The target was the flagellar assembly factor FliW: MNTTFQLPEGLLGFEDIQELTLTPVDVPFDATFYELQSSEVGIGFIAVDPFKIESSYKVALDEDTLEKLEVEASEDVIVLSLVTLKKSLDTSTTNLKAPLIFNLRTKKAIQWVHTSTDFSVKHPLKGDA

The starting nanobody, numbered sequentially along its chain, was: DVQLVESGGGLVNPGGSLRLSCAASGRTISRRPMGWFRQAPGKEREFVVAIRWGGKTTDAVSLEGRFTISRDNAKNTVYLQINSLRPEDTAVYYCASLRDLTLSRLDGLGAYDYWGQGTLVTVSS

This is the structural model for those sequences.
């Protein structure tokens, strides 16, 4: 079952996109993937669960983000990072610096940017360990 | 930032129960992910149980549900309830924390930023 989220602030570089529909993708890879589709703009993306890509990955949300998304519990939130596809998933990268944060309960989402330099915009999907 | 102090360790008989406390100071923990880890002599520190800032818990499957985490926001304290104690549970038990509102996998050492000094639990054989 797919789910549509509202992104009132849009995506970086694609500010016209203010809605995305998430659809799980069954991929033979040790990580969970989603297709993100904007029917209004006609653009799609692939995204991945970043916690499966980098085990030390973390997102420390701020109060402004919680208020915008109306988050009440961590259980309502999923985090996805956009994938840049190469010839194969093994050589593809994901943007860990600016993940998307979705509230499953309120159907709101935002692109959130790390302030630290710890996470790369081109993190390999197949990490070195 | 937050300081964590574990207490309640000691010598216990096999089959017994024990409750460890992790008192936090400097910051409130009501919206922090918190975890318990342990390190037996000569072994690496391992995950025991954690609680998300929303209250959902997860535990190490190999421990067969014998370990339960709880949080008392009024006392700014996290507890570890250990039931059906076995000699192999002998270890130093550590409390760990993340910053407020952090999303991460909680079963890995590398996610946690703040650690207590530990409290020793010895299960007689």
């Amino acid at each position: 079952m797919n789910t549509t989220f509202q992104l009132p602030e849009g995506l970086l570089g694609f500010e016209d996109i203010q809605e995305l529909t998430l659809t799980p993708v069954d991929v033979p890879f040790d990580a969970t993937f989603y297709e993100l589709q904007s029917s209004e703009v006609g653009i799609g993306f692939i995204a991945v669960d970043p916690f499966k890509i980098e085990s030390s990955y973390k997102v420390a949300l701020d109060e402004d983000t919680l208020e915008k998304l109306e988050v009440e519990a961590s259980e309502d939130v999923i985090v996805l990072s956009l994938v840049t596809l190469k010839k194969s998933l093994d050589t593809s990268t994901t943007n860990l610096k600016a993940p998307l944060i979705f509230n499953l309960r309120t159907k709101k989402a935002i692109q959130w940017v790390h302030t630290s330099t710890d996470f790369s915009v081109k993190h390999p999907l197949k990490g070195d360990a | 930032d937050v300081q964590l102090v574990e207490s309640g360790g000691g010598l216990v008989n096999p089959g017994g129960s024990l409750r460890l406390s992790c008192a936090a100071s400097g910051r409130t923990i009501s919206r922090r992910p918190m975890g318990w880890f342990r390190q037996a002599p000569g072994k690496e520190r391992e995950f025991v149980v954690a609680i998300r800032w929303g209250g959902k818990t997860t535990d190490a499957v190999s421990l067969e549900g014998r370990f339960t985490i709880s949080r008392d926001n009024a006392k700014n304290t996290v507890y570890l309830q250990i039931n059906s104690l076995r000699p192999e549970d002998t270890a130093v038990y550590y409390c760990a924390s993340l910053r407020d509102l952090t999303l991460s996998r909680l079963d890995g050492l590398g996610a946690y930023d703040y650690w207590g000094q530990g409290t020793l639990v010895t299960v007689s054989s």

Binding was never measured, and all structures and outcomes described here were computed predictions.

The first variant changed binder Leu98 to Phe and Asp113 to Ile in CDR3, and its modelled interaction was far weaker than that of the starting design. No reliable complex emerged. Asp113 had formed a salt bridge with target Lys58, which isoleucine could not supply, while Leu98 had only grazed that lysine. The starting design remained the template, the best design so far.

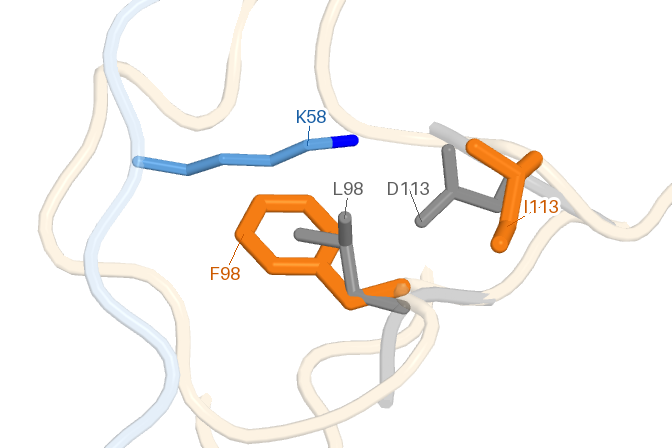
Asp113 to Ile and Leu98 to Phe, overlaid on the template pose near target Lys58, with old side chains gray, new ones orange and target residues blue. Throughout, dashed lines are the polar contacts of just the one model drawn; the text follows the consensus of the predictions, so the two can differ.

Replacement of Gly55 to Ala in CDR2 was predicted to stabilize the complex, and this variant became the template. Ala55 only brushed target Glu72 and Ala73, but nearby binder Trp53 gained backbone hydrogen bonding to target Ser74. Binder Lys56 lost its hydrogen bond to target Glu75, and binder Asp59 came near that like-charged residue. The benefit may have been indirect, with the less flexible alanine favoring a useful loop shape.

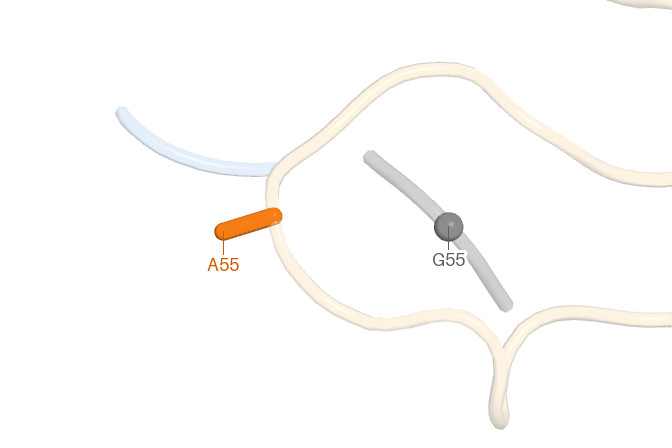
Gly55 to Ala, with the previous binder overlaid on the new pose.

With Gly54 to Phe in CDR2 and Ser104 to Met in CDR3, the modelled interaction became much weaker, and neither replacement was kept. Gly54 had skirted target Glu72 and Ala73, and Ser104 had rested against target Lys58. Either larger side chain might have caused crowding, but the binder's placement was too uncertain to tell.

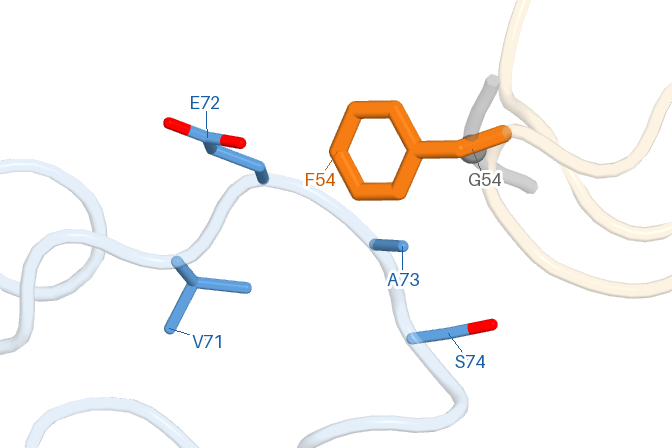
Gly54 to Phe, overlaid on the template pose beside target Val71, Glu72, Ala73 and Ser74.

A CDR3 variant combining Leu101 to Ile, Arg105 to Ser and Ala111 to Tyr was predicted to destabilize the complex severely and was dropped. In the template, Leu101 paired its backbone with target Leu61, Arg105 lay against target Ser55, and the Ala111 backbone hydrogen-bonded to target Lys58. Without a dependable structure of the variant, the loss could not be traced to any one site.

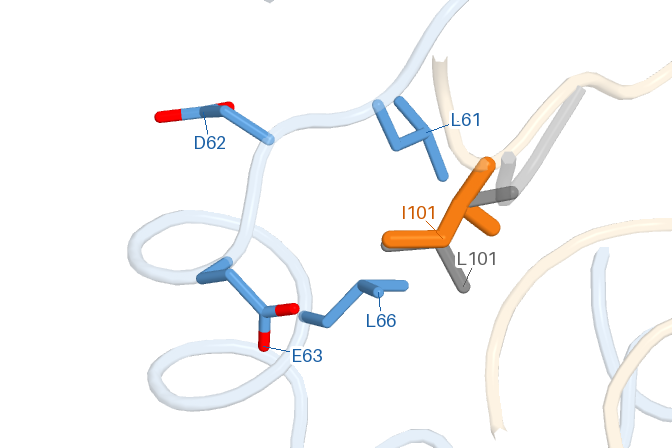
Leu101 to Ile, with target Leu61, Asp62, Glu63 and Leu66.

Changing Gly54 to Leu and Asp59 to Arg in CDR2, together with Leu101 to Phe in CDR3, left the modelled interaction essentially unchanged, so the template stood. Leu54 packed against target Glu72 and Ala73, Phe101 additionally reached target Glu63, and the like-charge approach to target Glu75 disappeared. However, binder Trp53 lost its backbone pairing with target Ser74, and binder Leu103 no longer packed there. Gains and losses may have cancelled.

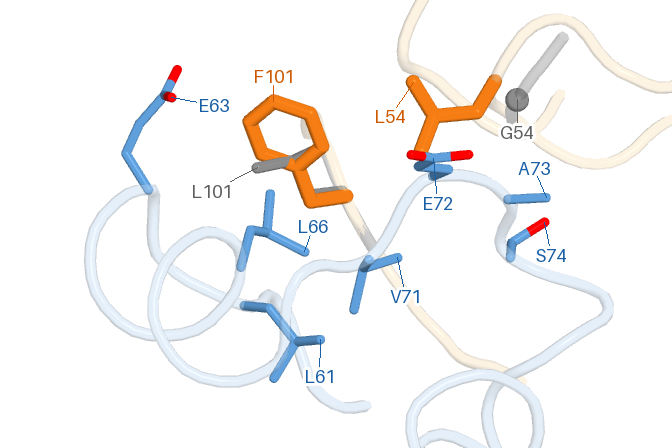
Leu101 to Phe and Gly54 to Leu, with target residues including Leu61, Glu63, Leu66, Glu72 and Ala73.

The modelled interaction grew stronger when Leu101 to Phe was paired with Leu103 to Tyr in CDR3, and both entered the template. Phe101 reproduced the leucine's contacts with target Leu61 and Leu66. Tyr103 kept the backbone pairing with target Val59 and the packing against Leu61, Ser74, Val77 and Val79, while also reaching target Phe51 and hydrogen-bonding to the Ser74 backbone. A ring with a polar tip appeared to suit this largely hydrophobic pocket, although the tyrosine was not tested alone.

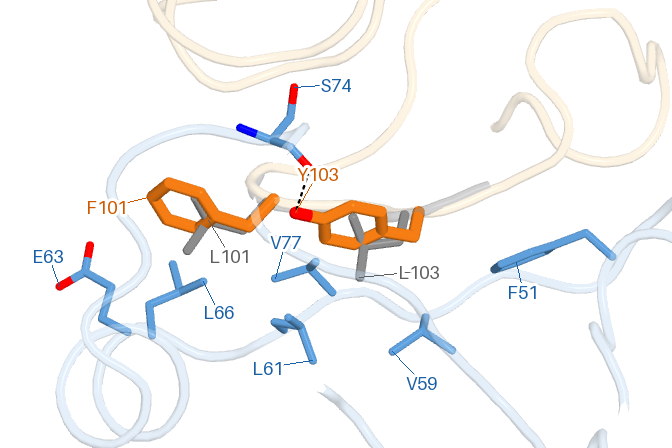
Leu103 to Tyr and Leu101 to Phe, with target residues including Phe51, Leu61, Leu66, Ser74 and Val77.

Tyr103 to Phe and Ser104 to Gly, adjacent in CDR3, were predicted to destabilize the complex and were not retained. Lacking the hydroxyl, Phe103 lost the hydrogen bond to target Ser74, and it no longer packed against target Phe51. Gly104 gave up the serine's packing against target Lys58 and may also have loosened the loop.

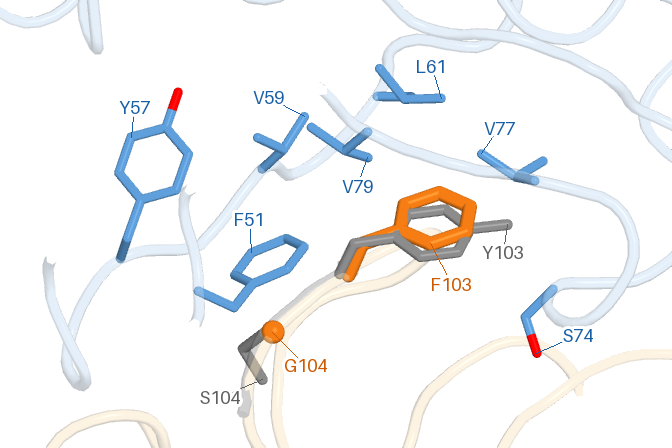
Tyr103 to Phe and Ser104 to Gly, with target residues including Phe51, Tyr57, Val59 and Ser74.

The next variant carried Arg52 to Thr in CDR2 with Phe101 to Tyr and Gly110 to Glu in CDR3, and it was predicted to stabilize the complex. Thr52 hydrogen-bonded to target Ser74, where arginine had merely packed, and Glu110 lay against target Ser56, which glycine had scarcely reached. Tyr101 preserved the phenylalanine's contacts. The gains apparently outweighed the loss of a hydrogen bond from binder Trp53 to target Ser74 and of packing between binder Tyr103 and target Val79. All three replacements joined the template, their separate effects unresolved.

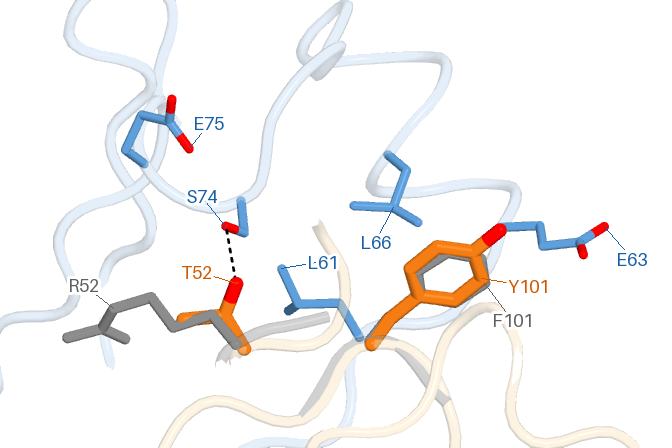
Phe101 to Tyr and Arg52 to Thr, with target Leu61, Glu63, Leu66, Ser74 and Glu75.

On its own, Arg105 to Gly in CDR3 made the modelled interaction far weaker. The arginine had by then come to rest against target Phe51, whereas glycine made no lasting contact. The binder shifted, and its Tyr101 stopped packing against target Leu61. This suggested that Arg105, which was retained, helped position the loop through its long side chain or its less flexible backbone.

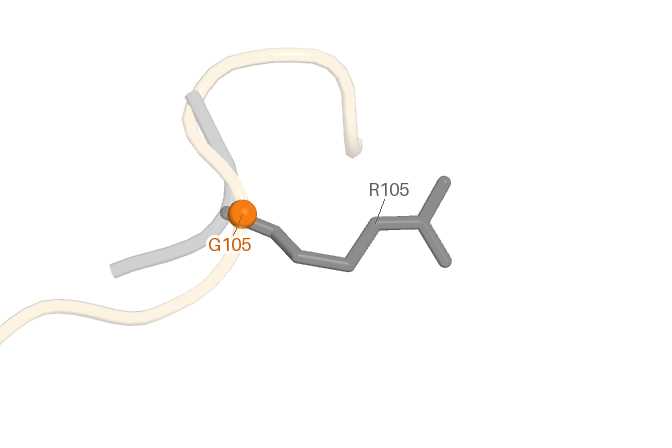
Arg105 to Gly, with the previous binder overlaid on the new pose.

A weaker modelled interaction followed Tyr103 to Arg and Glu110 to Asp in CDR3, leaving the template unchanged. Arg103 hydrogen-bonded to the backbone of target Val77 but lost the tyrosine's contacts with target Phe51, Leu61 and Ser74. Asp110 stayed against target Ser56 and added a hydrogen bond to Ser55. The new bonds probably did not repay the cost of lost packing and a charge in hydrophobic surroundings.

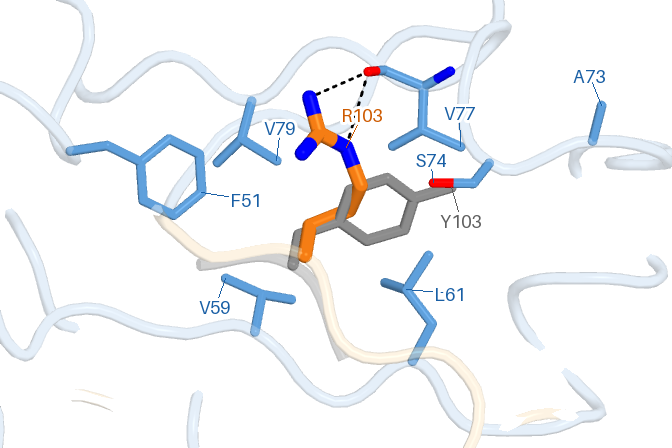
Tyr103 to Arg, with target residues including Phe51, Leu61, Ser74 and Val77.

Thr52 to Leu in CDR2 with Tyr101 to Leu in CDR3 was predicted to destabilize the complex greatly, and both were discarded. The binder could not be placed reliably. A leucine side chain could not make the threonine's hydrogen bond to target Ser74. Since earlier templates had accommodated Leu101, position 52 or the combination seemed the likelier cause.

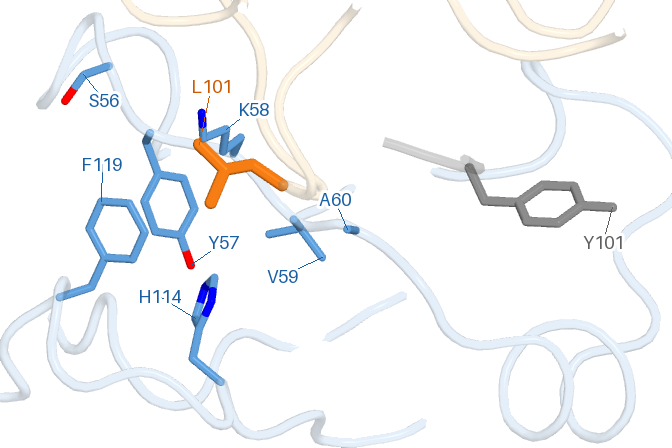
Tyr101 to Leu, overlaid on the template pose, with target residues including Tyr57, Lys58, Val59 and Ala60.

After Tyr103 to Val and Ala111 to Trp in CDR3, the modelled interaction was much weaker, and the template was kept. Val103 still paired with the backbone of target Val59 and touched Phe51 and Val79, but it no longer reached Leu61, Ser74 or Val77. Binder Thr102 also lost its packing against target Ala60. New packing of Trp111 against target Ser55 and Ser56 apparently could not make up for an underfilled pocket.

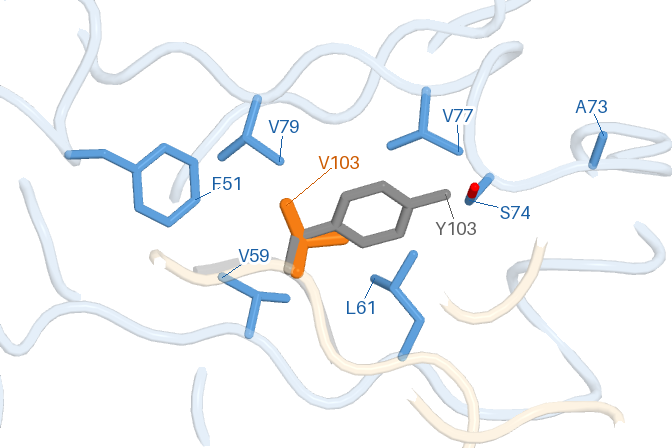
Tyr103 to Val, with target residues including Phe51, Val59, Leu61 and Val79.

The single CDR3 replacement Leu98 to Pro was predicted to destabilize the complex sharply and was not adopted. No trustworthy arrangement of the two proteins was obtained. The leucine's marginal contact with target Lys58 did not explain so large an effect. Proline, which restricts the backbone and lacks an amide hydrogen, may have distorted the base of the loop.

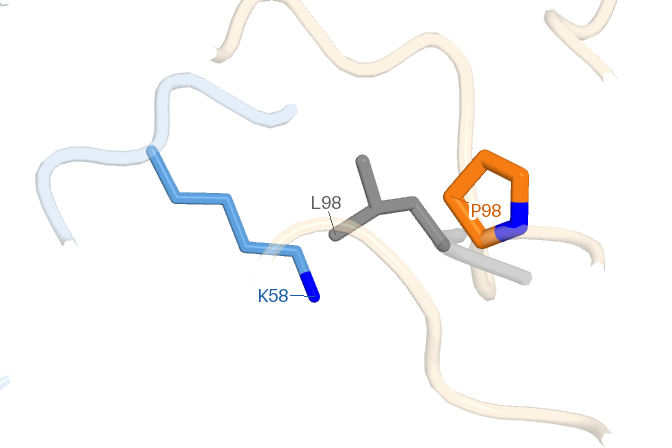
Leu98 to Pro, with target Lys58.

Combining Gly54 to Ala in CDR2 with Tyr103 to Asp in CDR3 weakened the modelled interaction drastically, and the variant was set aside. Its binding mode was unresolved. Aspartate would have put a short, charged side chain where the ring had met target Phe51, Leu61 and Val77. This was a plausible cause, although Ala54 could have contributed.

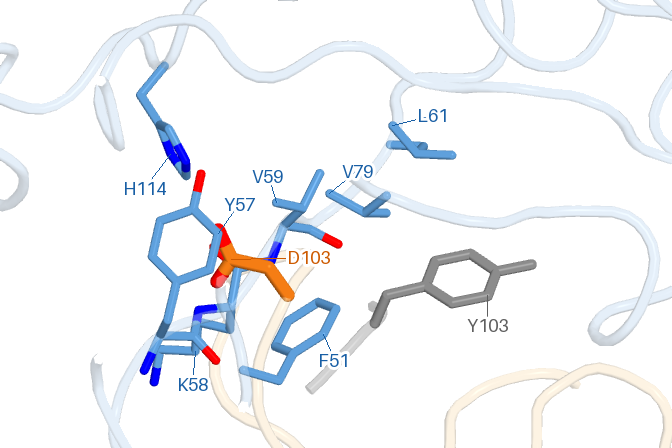
Tyr103 to Asp, overlaid on the template pose, with target residues including Phe51, Val59, Leu61 and Val79.

A variant with Tyr103 to Trp and Asp113 to Gly in CDR3 was predicted to destabilize the complex and did not displace the template. Trp103 preserved the tyrosine's contacts, including the hydrogen bond to target Ser74, and also reached target Val71. However, Gly113 lost the salt bridge to target Lys58, and binder Tyr101 ceased packing against target Leu61. The missing charge, the bulkier ring or both could have been responsible.

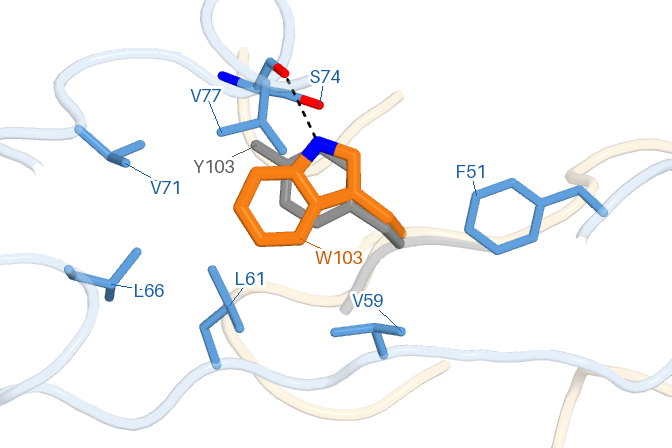
Tyr103 to Trp, with target residues including Phe51, Leu61, Val71, Ser74 and Val77.

The best design overall carried Arg52 to Thr, Gly55 to Ala, Leu101 to Tyr, Leu103 to Tyr and Gly110 to Glu. Its modelled interaction was far stronger than that of the starting nanobody, and its interface was predicted with confidence.

Its sequence was: DVQLVESGGGLVNPGGSLRLSCAASGRTISRRPMGWFRQAPGKEREFVVAITWGAKTTDAVSLEGRFTISRDNAKNTVYLQINSLRPEDTAVYYCASLRDYTYSRLDGLEAYDYWGQGTLVTVSS

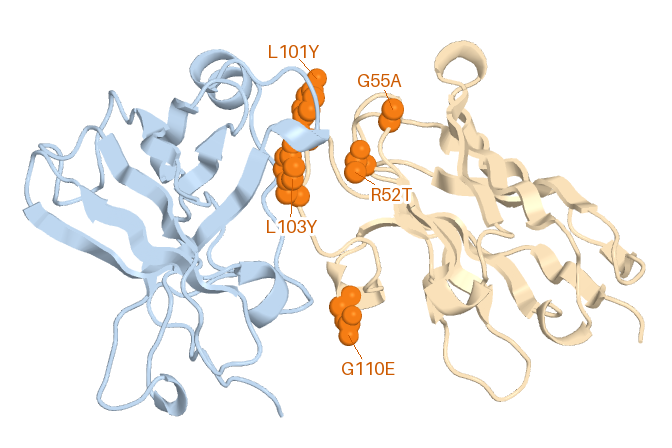
The whole final complex, with the target pale blue, the binder pale orange and side chains that differ from the start as orange spheres.

Overall, the predictions favored a CDR3 whose backbone at positions 101 and 103 paired with target Leu61 and Val59. Binder position 103 was best served by tyrosine, with a ring to pack against target Phe51, Leu61 and Val77 and a hydroxyl to reach the Ser74 backbone. Position 101 accommodated leucine, phenylalanine or tyrosine against target Leu61 and Leu66. Around this core, the favored binder set Arg105 against target Phe51, Glu110 against target Ser56, and Ser104, the Ala111 backbone and acidic Asp113 against target Lys58. In CDR2 it had alanine at 55, a small hydrogen-bonding side chain at 52, and Trp53 against target Val71, Ala73 and Ser74. The predictions disfavored proline at 98 and glycine at 105. Less certainly, because these replacements came with others, they also disfavored small or charged residues at 103 and removal of the acid at 113.